Binding a helical surface on an archaeal transaldolase

How can a small protein grip a surface where oily side chains lie among polar and charged ones? Covering nonpolar groups is generally favorable, but a polar group cut off from water needs a new partner. A mostly helical site on the probable transaldolase of Methanococcus vannielii poses this problem for a 67-residue minibinder. All structures and binding changes here come from computation, not measurement.

Target sequence: MKFFLDTANVEKIKEFNALGLVDGVTTNPSLIKKEGRDFYEVIKEICSIVKGPVSAEVIALDAEGMIKEAKELVKIAENVVIKIPMTKEGMKAVNILSKEGIKTNVTLIFSANQALLAAKAGATYVSPFVGRLDDIGQDGLLLISEIMQIFSAYGIETEVIVASVRHPIHVTESAKMGADVATIPFDVLDKLFNHSLTDIGIEKFLADWDAHLKR

Starting binder sequence: MELTEKDRRLLEKLMRSFYYIYRVLGAEEAERQFRRMLIRFFEMRYGEGDYDELIEEFMEAFRRYVR

Predicted complex (target, then binder):
């Protein structure tokens, strides 16, 4: 499983990238707004740090506007991936962009049918959302299972990015299912390090070593 | 019958995609669904035929994987 970082915070990207944990980055308008920086400047800086895919999301709601924005965004760097919402206009844009060799990531996917339509349109990535389904009492991990069943059975090359990741269990269970990528907020990525038995083990080793030194 | 490296990778991904069905619905249901999908996979890729030995190989791999 590849790890993408779901943020526009450059300092956090540098921190986790220094550990070898960042295979790519996903951004969205809310993440960009949160940083209070110029959109193009932030994407350019992220692309200078991260060699893998960097998703930048279009704002236009019509296919023509989406394509225009996408063609400007790809000029920033070779590793830019155009993030497009799951709509009919979005799939018109994905189909045209795909034929031009521009990589796309279809976001706001909440059903297996949406993932399948995005793959047929020519998407490079699909981003099904887990945590938002959990919020309304649906099992978001079941969506990942269904998408992986369909894509594996038909040999679909479109990669699955598990998005709306909120808990370490979303990462673990998606990895077991064979999902290609998880895009993870840095707060959740921090939680992946933590285990009480690691802490207890360290305390015991230090205590044993102190006792050895005082022998 | 020899599987291509590509088809082995697809079958491993297919197998892994059913682990969550095992967790939420149990072994009997997950094995039933995975077996059905294996039959469809072989028929789609290689046409009508007898795939029972290959199917049982992947069913055994699945049981080991989910344990």
């Amino acid at each position: 499983m590849k790890f993408f970082l779901d943020t526009a915070n450059v300092e956090k990207i540098k921190e986790f990238n220094a550990l070898g944990l960042v295979d790519g980055v996903t951004t969205n308008p809310s993440l960009i707004k949160k940083e209070g920086r110029d959109f193009y400047e932030v994407i350019k800086e992220i692309c200078s740090i991260v060699k893998g895919p960097v998703s930048a999301e279009v704002i236009a709601l019509d296919a023509e506007g989406m394509i225009k924005e996408a063609k400007e965004l790809v000029k920033i760097a070779e590793n830019v991936v155009i993030k497009i919402p799951m709509t009919k206009e979005g799939m018109k844009a994905v189909n045209i962009l795909s034929k031009e060799g521009i990589k796309t990531n279809v976001t706001l996917i909440f059903s297996a049918n949406q993932a399948l339509l995005a793959a047929k349109a020519g998407a490079t990535y699909v981003s099904p959302f887990v945590g938002r389904l959990d919020d309304i009492g649906q099992d978001g991990l079941l969506l990942i299972s269904e998408i992986m069943q369909i894509f594996s059975a038909y040999g679909i090359e479109t990669e699955v990015i598990v998005a709306s990741v909120r808990h370490p269990i979303h990462v673990t269970e998606s990895a077991k299912m064979g999902a290609d990528v998880a895009t993870i907020p840095f707060d959740v990525l921090d939680k992946l390090f933590n285990h009480s038995l690691t802490d207890i083990g360290i305390e015991k080793f230090l205590a044993d070593w102190d006792a050895h030194l005082k022998r | 019958m020899e599987l291509t490296e590509k088809d082995r990778r697809l079958l491993e991904k297919l197998m892994r995609s059913f682990y969550y069905i095992y967790r939420v619905l149990g072994a009997e249901e997950a094995e039933r669904q995975f077996r059905r999908m294996l039959i469809r996979f072989f028929e789609m890729r290689y046409g009508e035929g007898d795939y029972d030995e290959l199917i049982e190989e992947f069913m055994e791999a699945f049981r080991r994987y989910v344990r």

Every substitution is in the binder. Each variant is built from and compared with the template, meaning the best design so far.

1. Could Leu10→His, Arg16→Met, Tyr20→Arg and Arg23→Lys give the binder a tighter hold? Result: No, a looser hold is predicted. All four lie in helix 1. Neither the starting design nor this variant can be placed reliably on the target, so contacts cannot explain the decline.

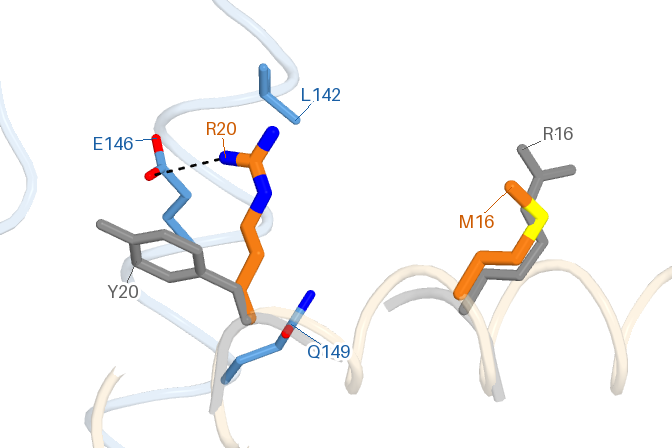
Tyr20→Arg and Arg16→Met, with the old binder laid onto the new pose, old side chains gray, new ones orange, and target Leu142, Glu146 and Gln149 blue. In every panel, a dashed line is a polar contact in that particular model; the text goes by what most predictions agree on, which may be fewer bonds.

2. Where does the Ser17→Thr variant land relative to the template? Result: Below it in predicted binding. Threonine keeps the hydroxyl but branches close to the backbone, which may suit helix 1 poorly. The binding geometry remains uncertain.

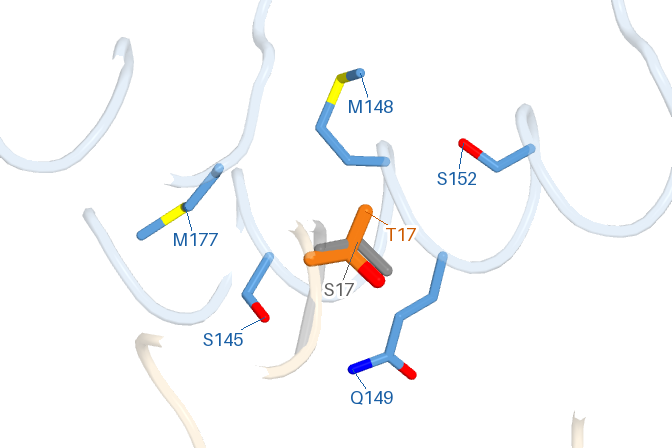
Ser17→Thr with target Ser145, Met148, Gln149, Ser152 and Met177.

3. Briefly, what does Ser17→Phe do to binding? Result: Impairs it, by prediction. A large aromatic ring replaces a small polar group. Bulk may be unwelcome here, though there is no dependable complex to confirm it.

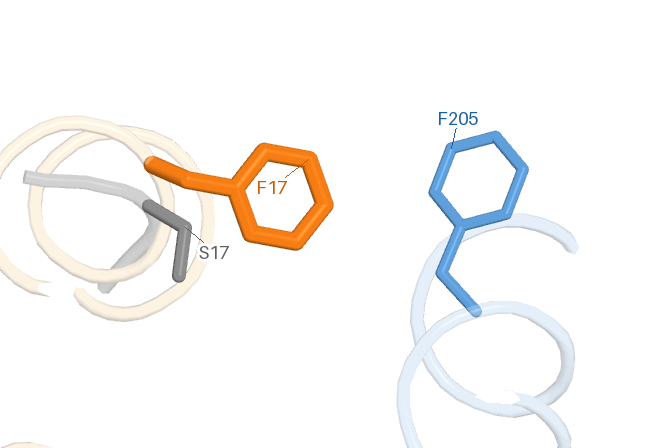
Ser17→Phe with target Phe205, the old binder laid onto the new pose.

4. Compared with the template, does the Leu14→Asn version have improved binding? Result: No, computed binding declines. Asparagine is more polar than leucine and less inclined to form a helix. Either could matter in helix 1, but the contacts are unresolved.

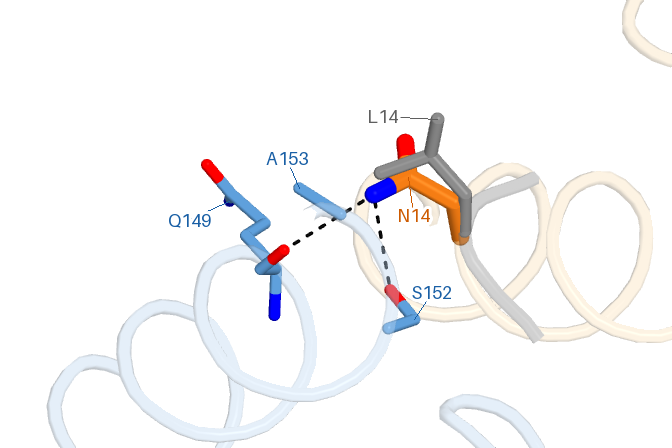
Leu14→Asn with target Gln149, Ser152 and Ala153.

5. What is the predicted binding consequence of Ile21→Val? Result: None. This helix 1 side chain loses a carbon but stays branched and nonpolar. The binder still has no clear placement, and the starting design remains the template.

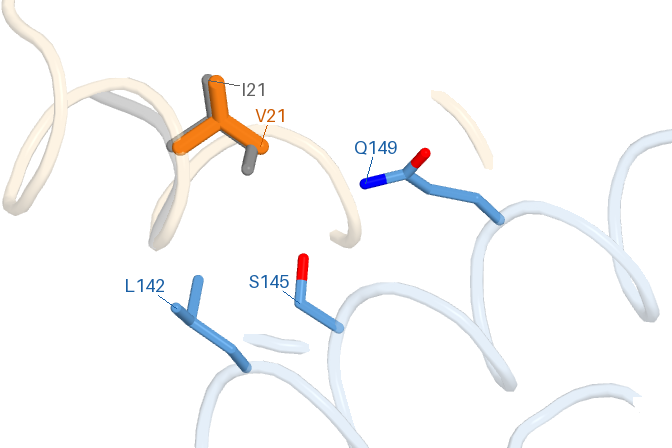
Ile21→Val with target Leu142, Ser145 and Gln149.

6. Suppose Ser17→Ala were present: would this be a poorer binder? Result: No, a better one is predicted. A well-defined complex now emerges, with binder Ala17 resting against target Met148 and Gln149 and making a backbone hydrogen bond to target Ser145. Since threonine and phenylalanine both fare worse than serine, the position seems to favor a very small, nonpolar helix former. Ala17 joins the template.

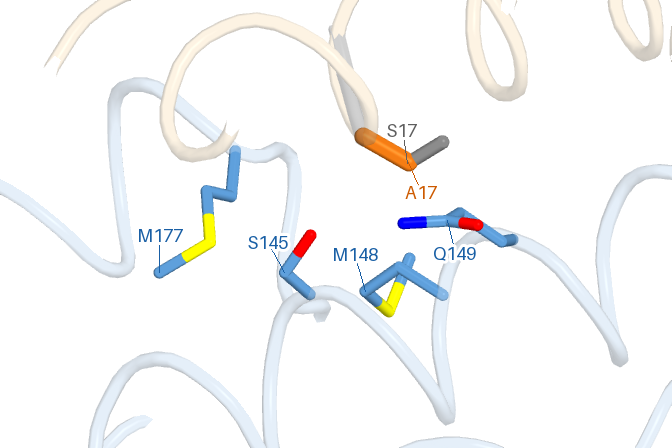
Ser17→Ala with target Ser145, Met148, Gln149 and Met177.

7. Could Tyr20→Phe give the binder a tighter hold? Result: No, the modelled hold is looser. In helix 1, Tyr20 hydrogen-bonds to target Asp139 and lies against it and target Leu141, Leu142, Ser145 and Met177. Phenylalanine lacks only the hydroxyl, yet the binder's placement becomes uncertain. That hydrogen bond probably anchors the ring on this largely nonpolar patch.

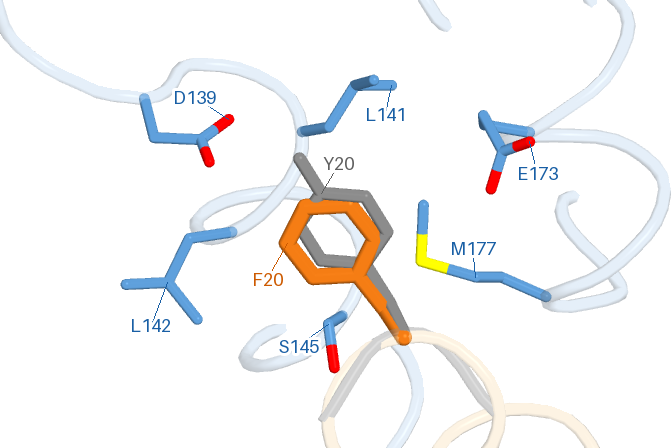
Tyr20→Phe with target Asp139, Leu141, Leu142, Ser145 and Met177.

8. Where does the Leu38→Val variant land relative to the template? Result: On par in predicted binding. Neither side chain at this helix 2 position keeps contact with the target, which may explain why the shorter one is tolerated. Leu38 stays.

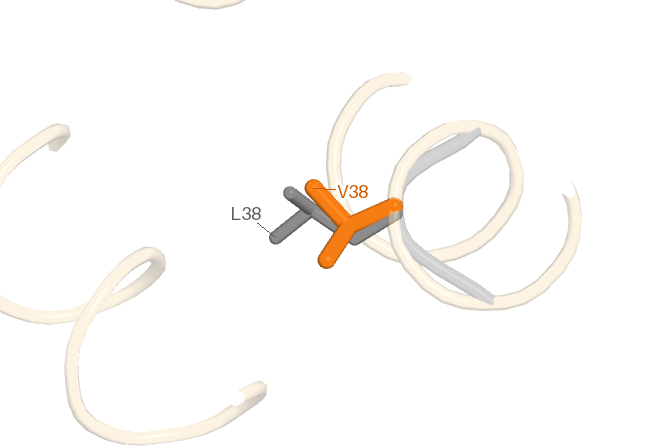
Leu38→Val, with no target residue near enough to draw.

9. Briefly, what do Ala17→Leu, Tyr20→Leu and Met37→Leu do to binding? Result: Impair it severely, by prediction. No reliable complex remains. Leucine probably crowds the space Ala17 occupies beside target Met148 and Gln149, and it cannot reproduce Tyr20's hydrogen bond to target Asp139. Met37, in binder helix 2, only grazes target Gln149 and Ala153 in the template. The three effects cannot be separated.

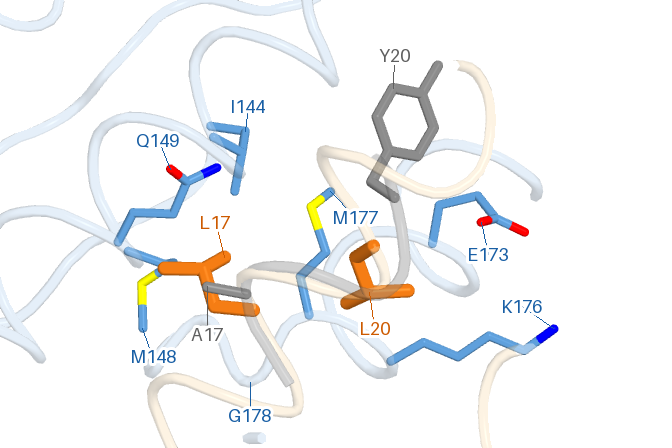
Tyr20→Leu and Ala17→Leu laid onto the earlier pose, with target Ile144, Met148, Gln149 and Met177.

10. Compared with the template, does the Arg16→Met version have improved binding? Result: Yes, computed binding improves. This helix 1 position gives up a hydrogen bond to the backbone of target Ala175, keeps its contact with target Met177 and adds target Gly178. Binder Tyr19 also settles against target Glu173. A flexible, uncharged side chain apparently fits this patch better than arginine, a benefit not apparent in variant 1, where it comes with other substitutions. Met16 is carried forward.

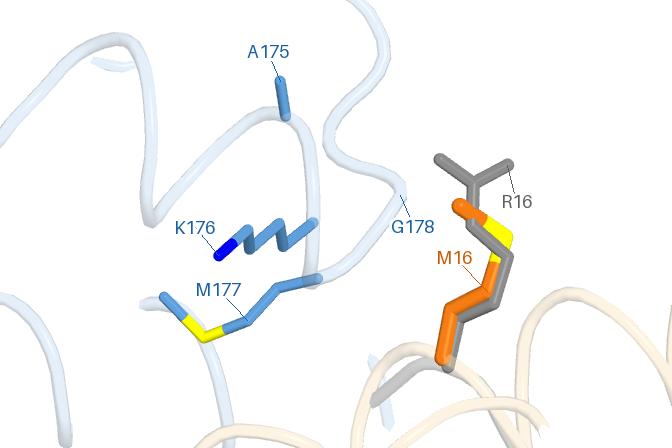
Arg16→Met with target Ala175, Lys176, Met177 and Gly178.

11. What is the predicted binding consequence of Phe34→Leu? Result: None. This helix 2 position stays hydrophobic and has no lasting contact with the target in either form, so its ring seems dispensable. The template keeps Phe34.

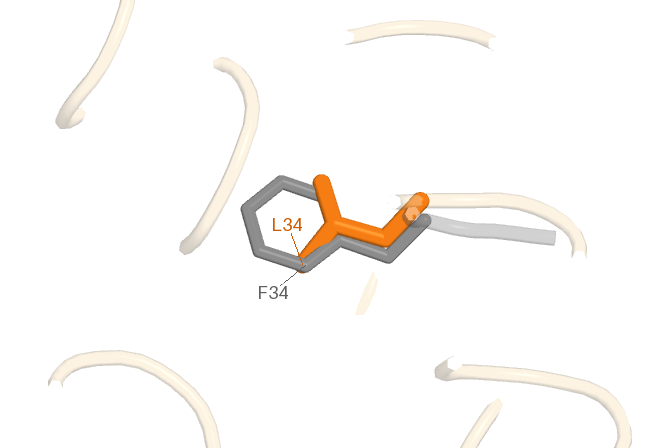
Phe34→Leu, with no target residue near enough to draw.

12. Suppose Glu12→Thr, Tyr22→His, Met44→Leu and Arg45→His were present: would this be a poorer binder? Result: No, a better one is expected. In helix 2, His45 hydrogen-bonds to the backbone of target Ala153, whereas Arg45 has no stable target partner. Leu44 takes over Met44's packing against target Tyr154, and helix 1 positions 12 and 22 stay out of the interface. The new bond may contribute, but no variant isolates it. All four enter the template.

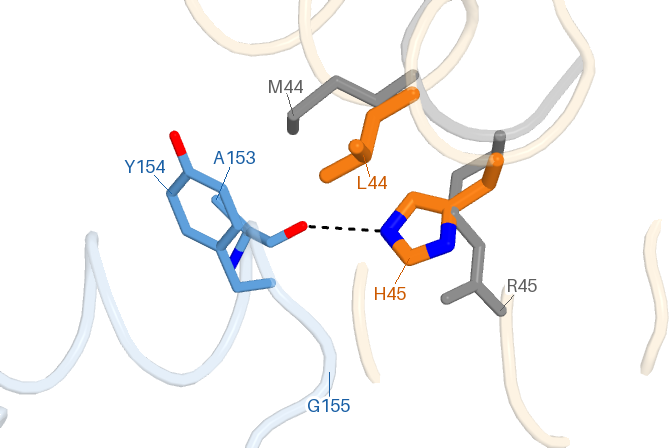
Met44→Leu and Arg45→His with target Ala153, Tyr154 and Gly155.

13. Could Lys13→Ser, Tyr20→Gln and Val24→Ser give the binder a tighter hold? Result: No, a far looser hold is predicted. In the template's helix 1, Lys13 forms a salt bridge with target Asp180 and a hydrogen bond to the backbone of target Gly178, while Val24 merely brushes target Asp139. Serine lacks lysine's reach and charge, and glutamine lacks Tyr20's broad ring. These combined losses may be why the variant has no clear placement.

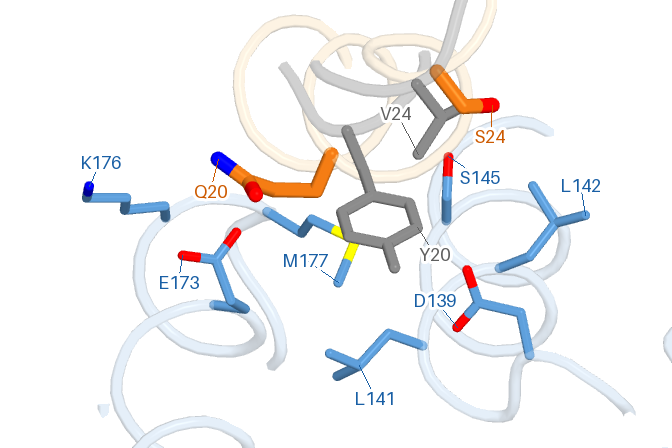
Tyr20→Gln and Val24→Ser laid onto the earlier pose, with target Asp139, Leu141, Leu142 and Met177.

14. Where does the Arg23→His variant land relative to the template? Result: Below it in predicted binding. Arg23, in helix 1, lies along target Glu173 and forms a salt bridge with it. Histidine, shorter and mostly neutral, keeps no target contact, suggesting that this position needs length and positive charge.

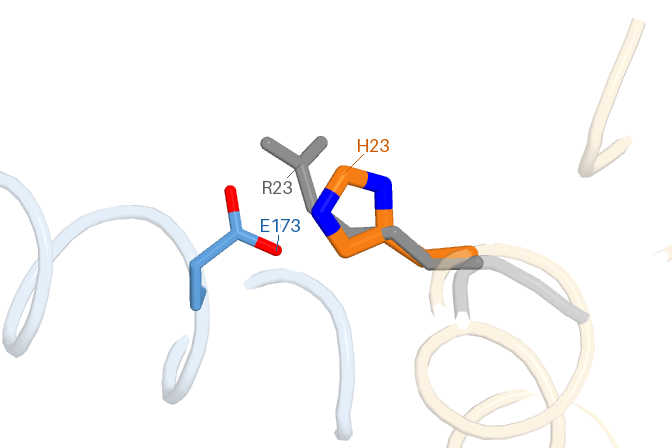
Arg23→His with target Glu173.

15. Briefly, what do Lys13→Arg, Met16→Tyr and Arg40→Phe do to binding? Result: Impair it, by prediction. Arg13 keeps the salt bridge to target Asp180 but loses the hydrogen bond to target Gly178. Tyr16 covers target Met177 and Gly178, as methionine does. In helix 2, Phe40 presses against target Ala153 and Tyr154, where arginine only skims Tyr154. The added packing brings no net gain, and the contacts do not settle which substitution is responsible.

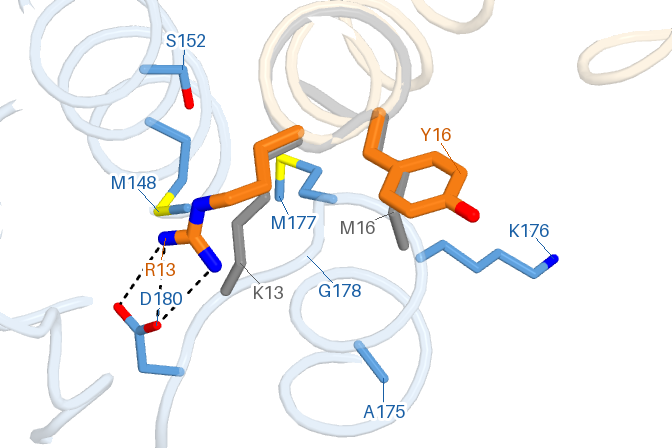
Lys13→Arg and Met16→Tyr with target Met177, Gly178 and Asp180.

16. Compared with the template, does the version with Phe18→Leu, Tyr19→Phe and Phe41→Gly have improved binding? Result: No, computed binding declines sharply. In the template, Phe18 meets target Gln149, Tyr19 lies against target Glu173 and Lys176 while hydrogen-bonding to the former, and Phe41 reaches target Ala153 from helix 2. Removing two rings and a hydroxyl leaves no trustworthy complex. Glycine may also weaken its helix, but the individual costs are unknown.

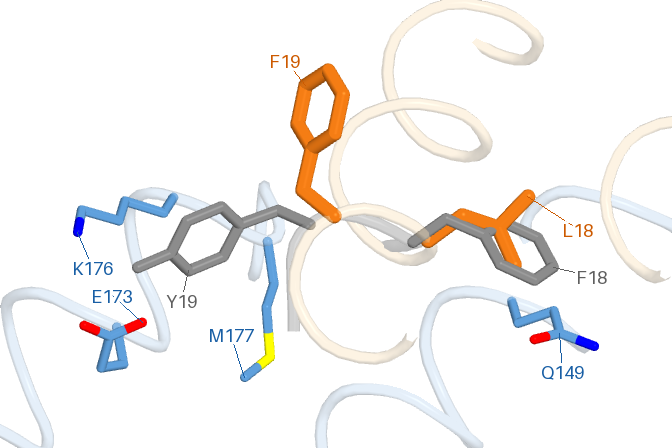
Tyr19→Phe and Phe18→Leu with target Gln149, Glu173, Lys176 and Met177.

17. What is the predicted binding consequence of Ile21→Gln? Result: Decline. Both side chains make only glancing contact with target Leu142, Ser145 and Gln149, but binder Arg23 loses its packing against target Glu173. With valine tolerated earlier, a nonpolar residue here may help hold its neighbors in position.

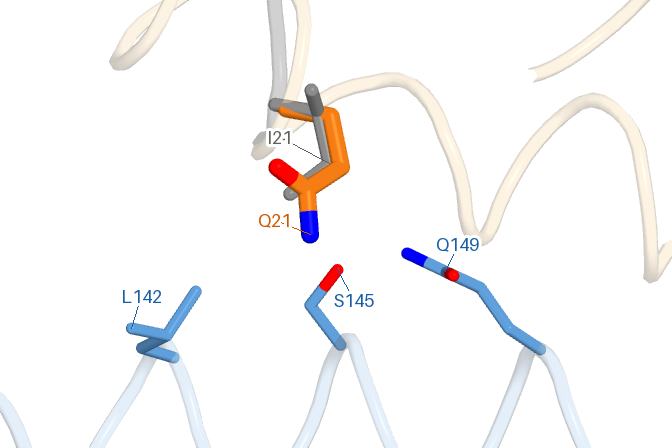
Ile21→Gln with target Leu142, Ser145 and Gln149.

18. Suppose Asp7→His, Leu25→Lys and Ala61→Lys were present: would this be a poorer binder? Result: No, a better one is predicted. Positions 7 and 25 in helix 1 and 61 in helix 3 make no persistent target contact before or after, so contacts do not explain the gain. A more positive overall charge might suit the site's acidic residues. All three are kept.

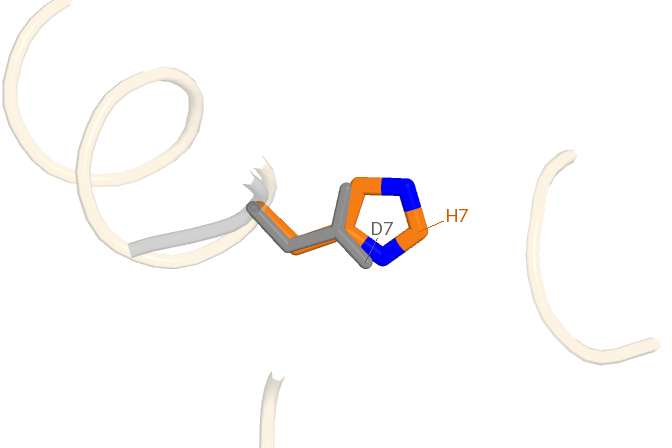
Asp7→His, with no target residue near enough to draw.

Variant 18 is the best design overall, predicted to bind far better than the start. It combines its own substitutions with those of variants 6, 10 and 12.

Final binder sequence: MELTEKHRRLLTKLMMAFYYIHRVKGAEEAERQFRRMLIRFFELHYGEGDYDELIEEFMEKFRRYVR

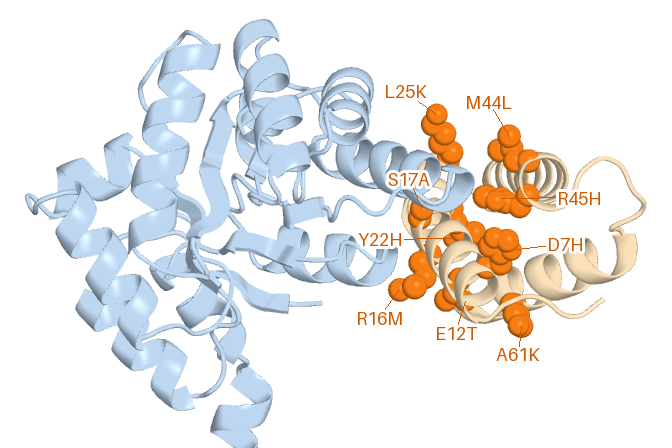
The final complex, with the target pale blue, the binder pale orange and side chains that differ from the start as orange spheres.

What does this target want from a binder? The predictions favor an interface carried mainly by helix 1. Single substitutions support a tiny alanine at 17 against target Met148 and Gln149, methionine at 16 over target Met177 and Gly178, tyrosine at 20 bonded to target Asp139, and arginine at 23 paired with target Glu173. They also favor nonpolar residues at 14 and 21.

Less directly, the final model supports Lys6 and Lys13 opposite target Glu157 and Asp180, Tyr19 bonded to target Glu173 and Lys176, and hydrophobic packing from binder Leu10 and Phe18. In helix 2, Phe41, Leu44 and His45 engage target Ala153 and Tyr154, while Tyr65 in helix 3 hydrogen-bonds to the backbone of target Lys176.

The predictions argue against adding bulk at binder position 17, removing the hydroxyl at 20, giving up the long positive side chain at 23, placing polar amides at 14 or 21, and stripping several aromatic contacts at once.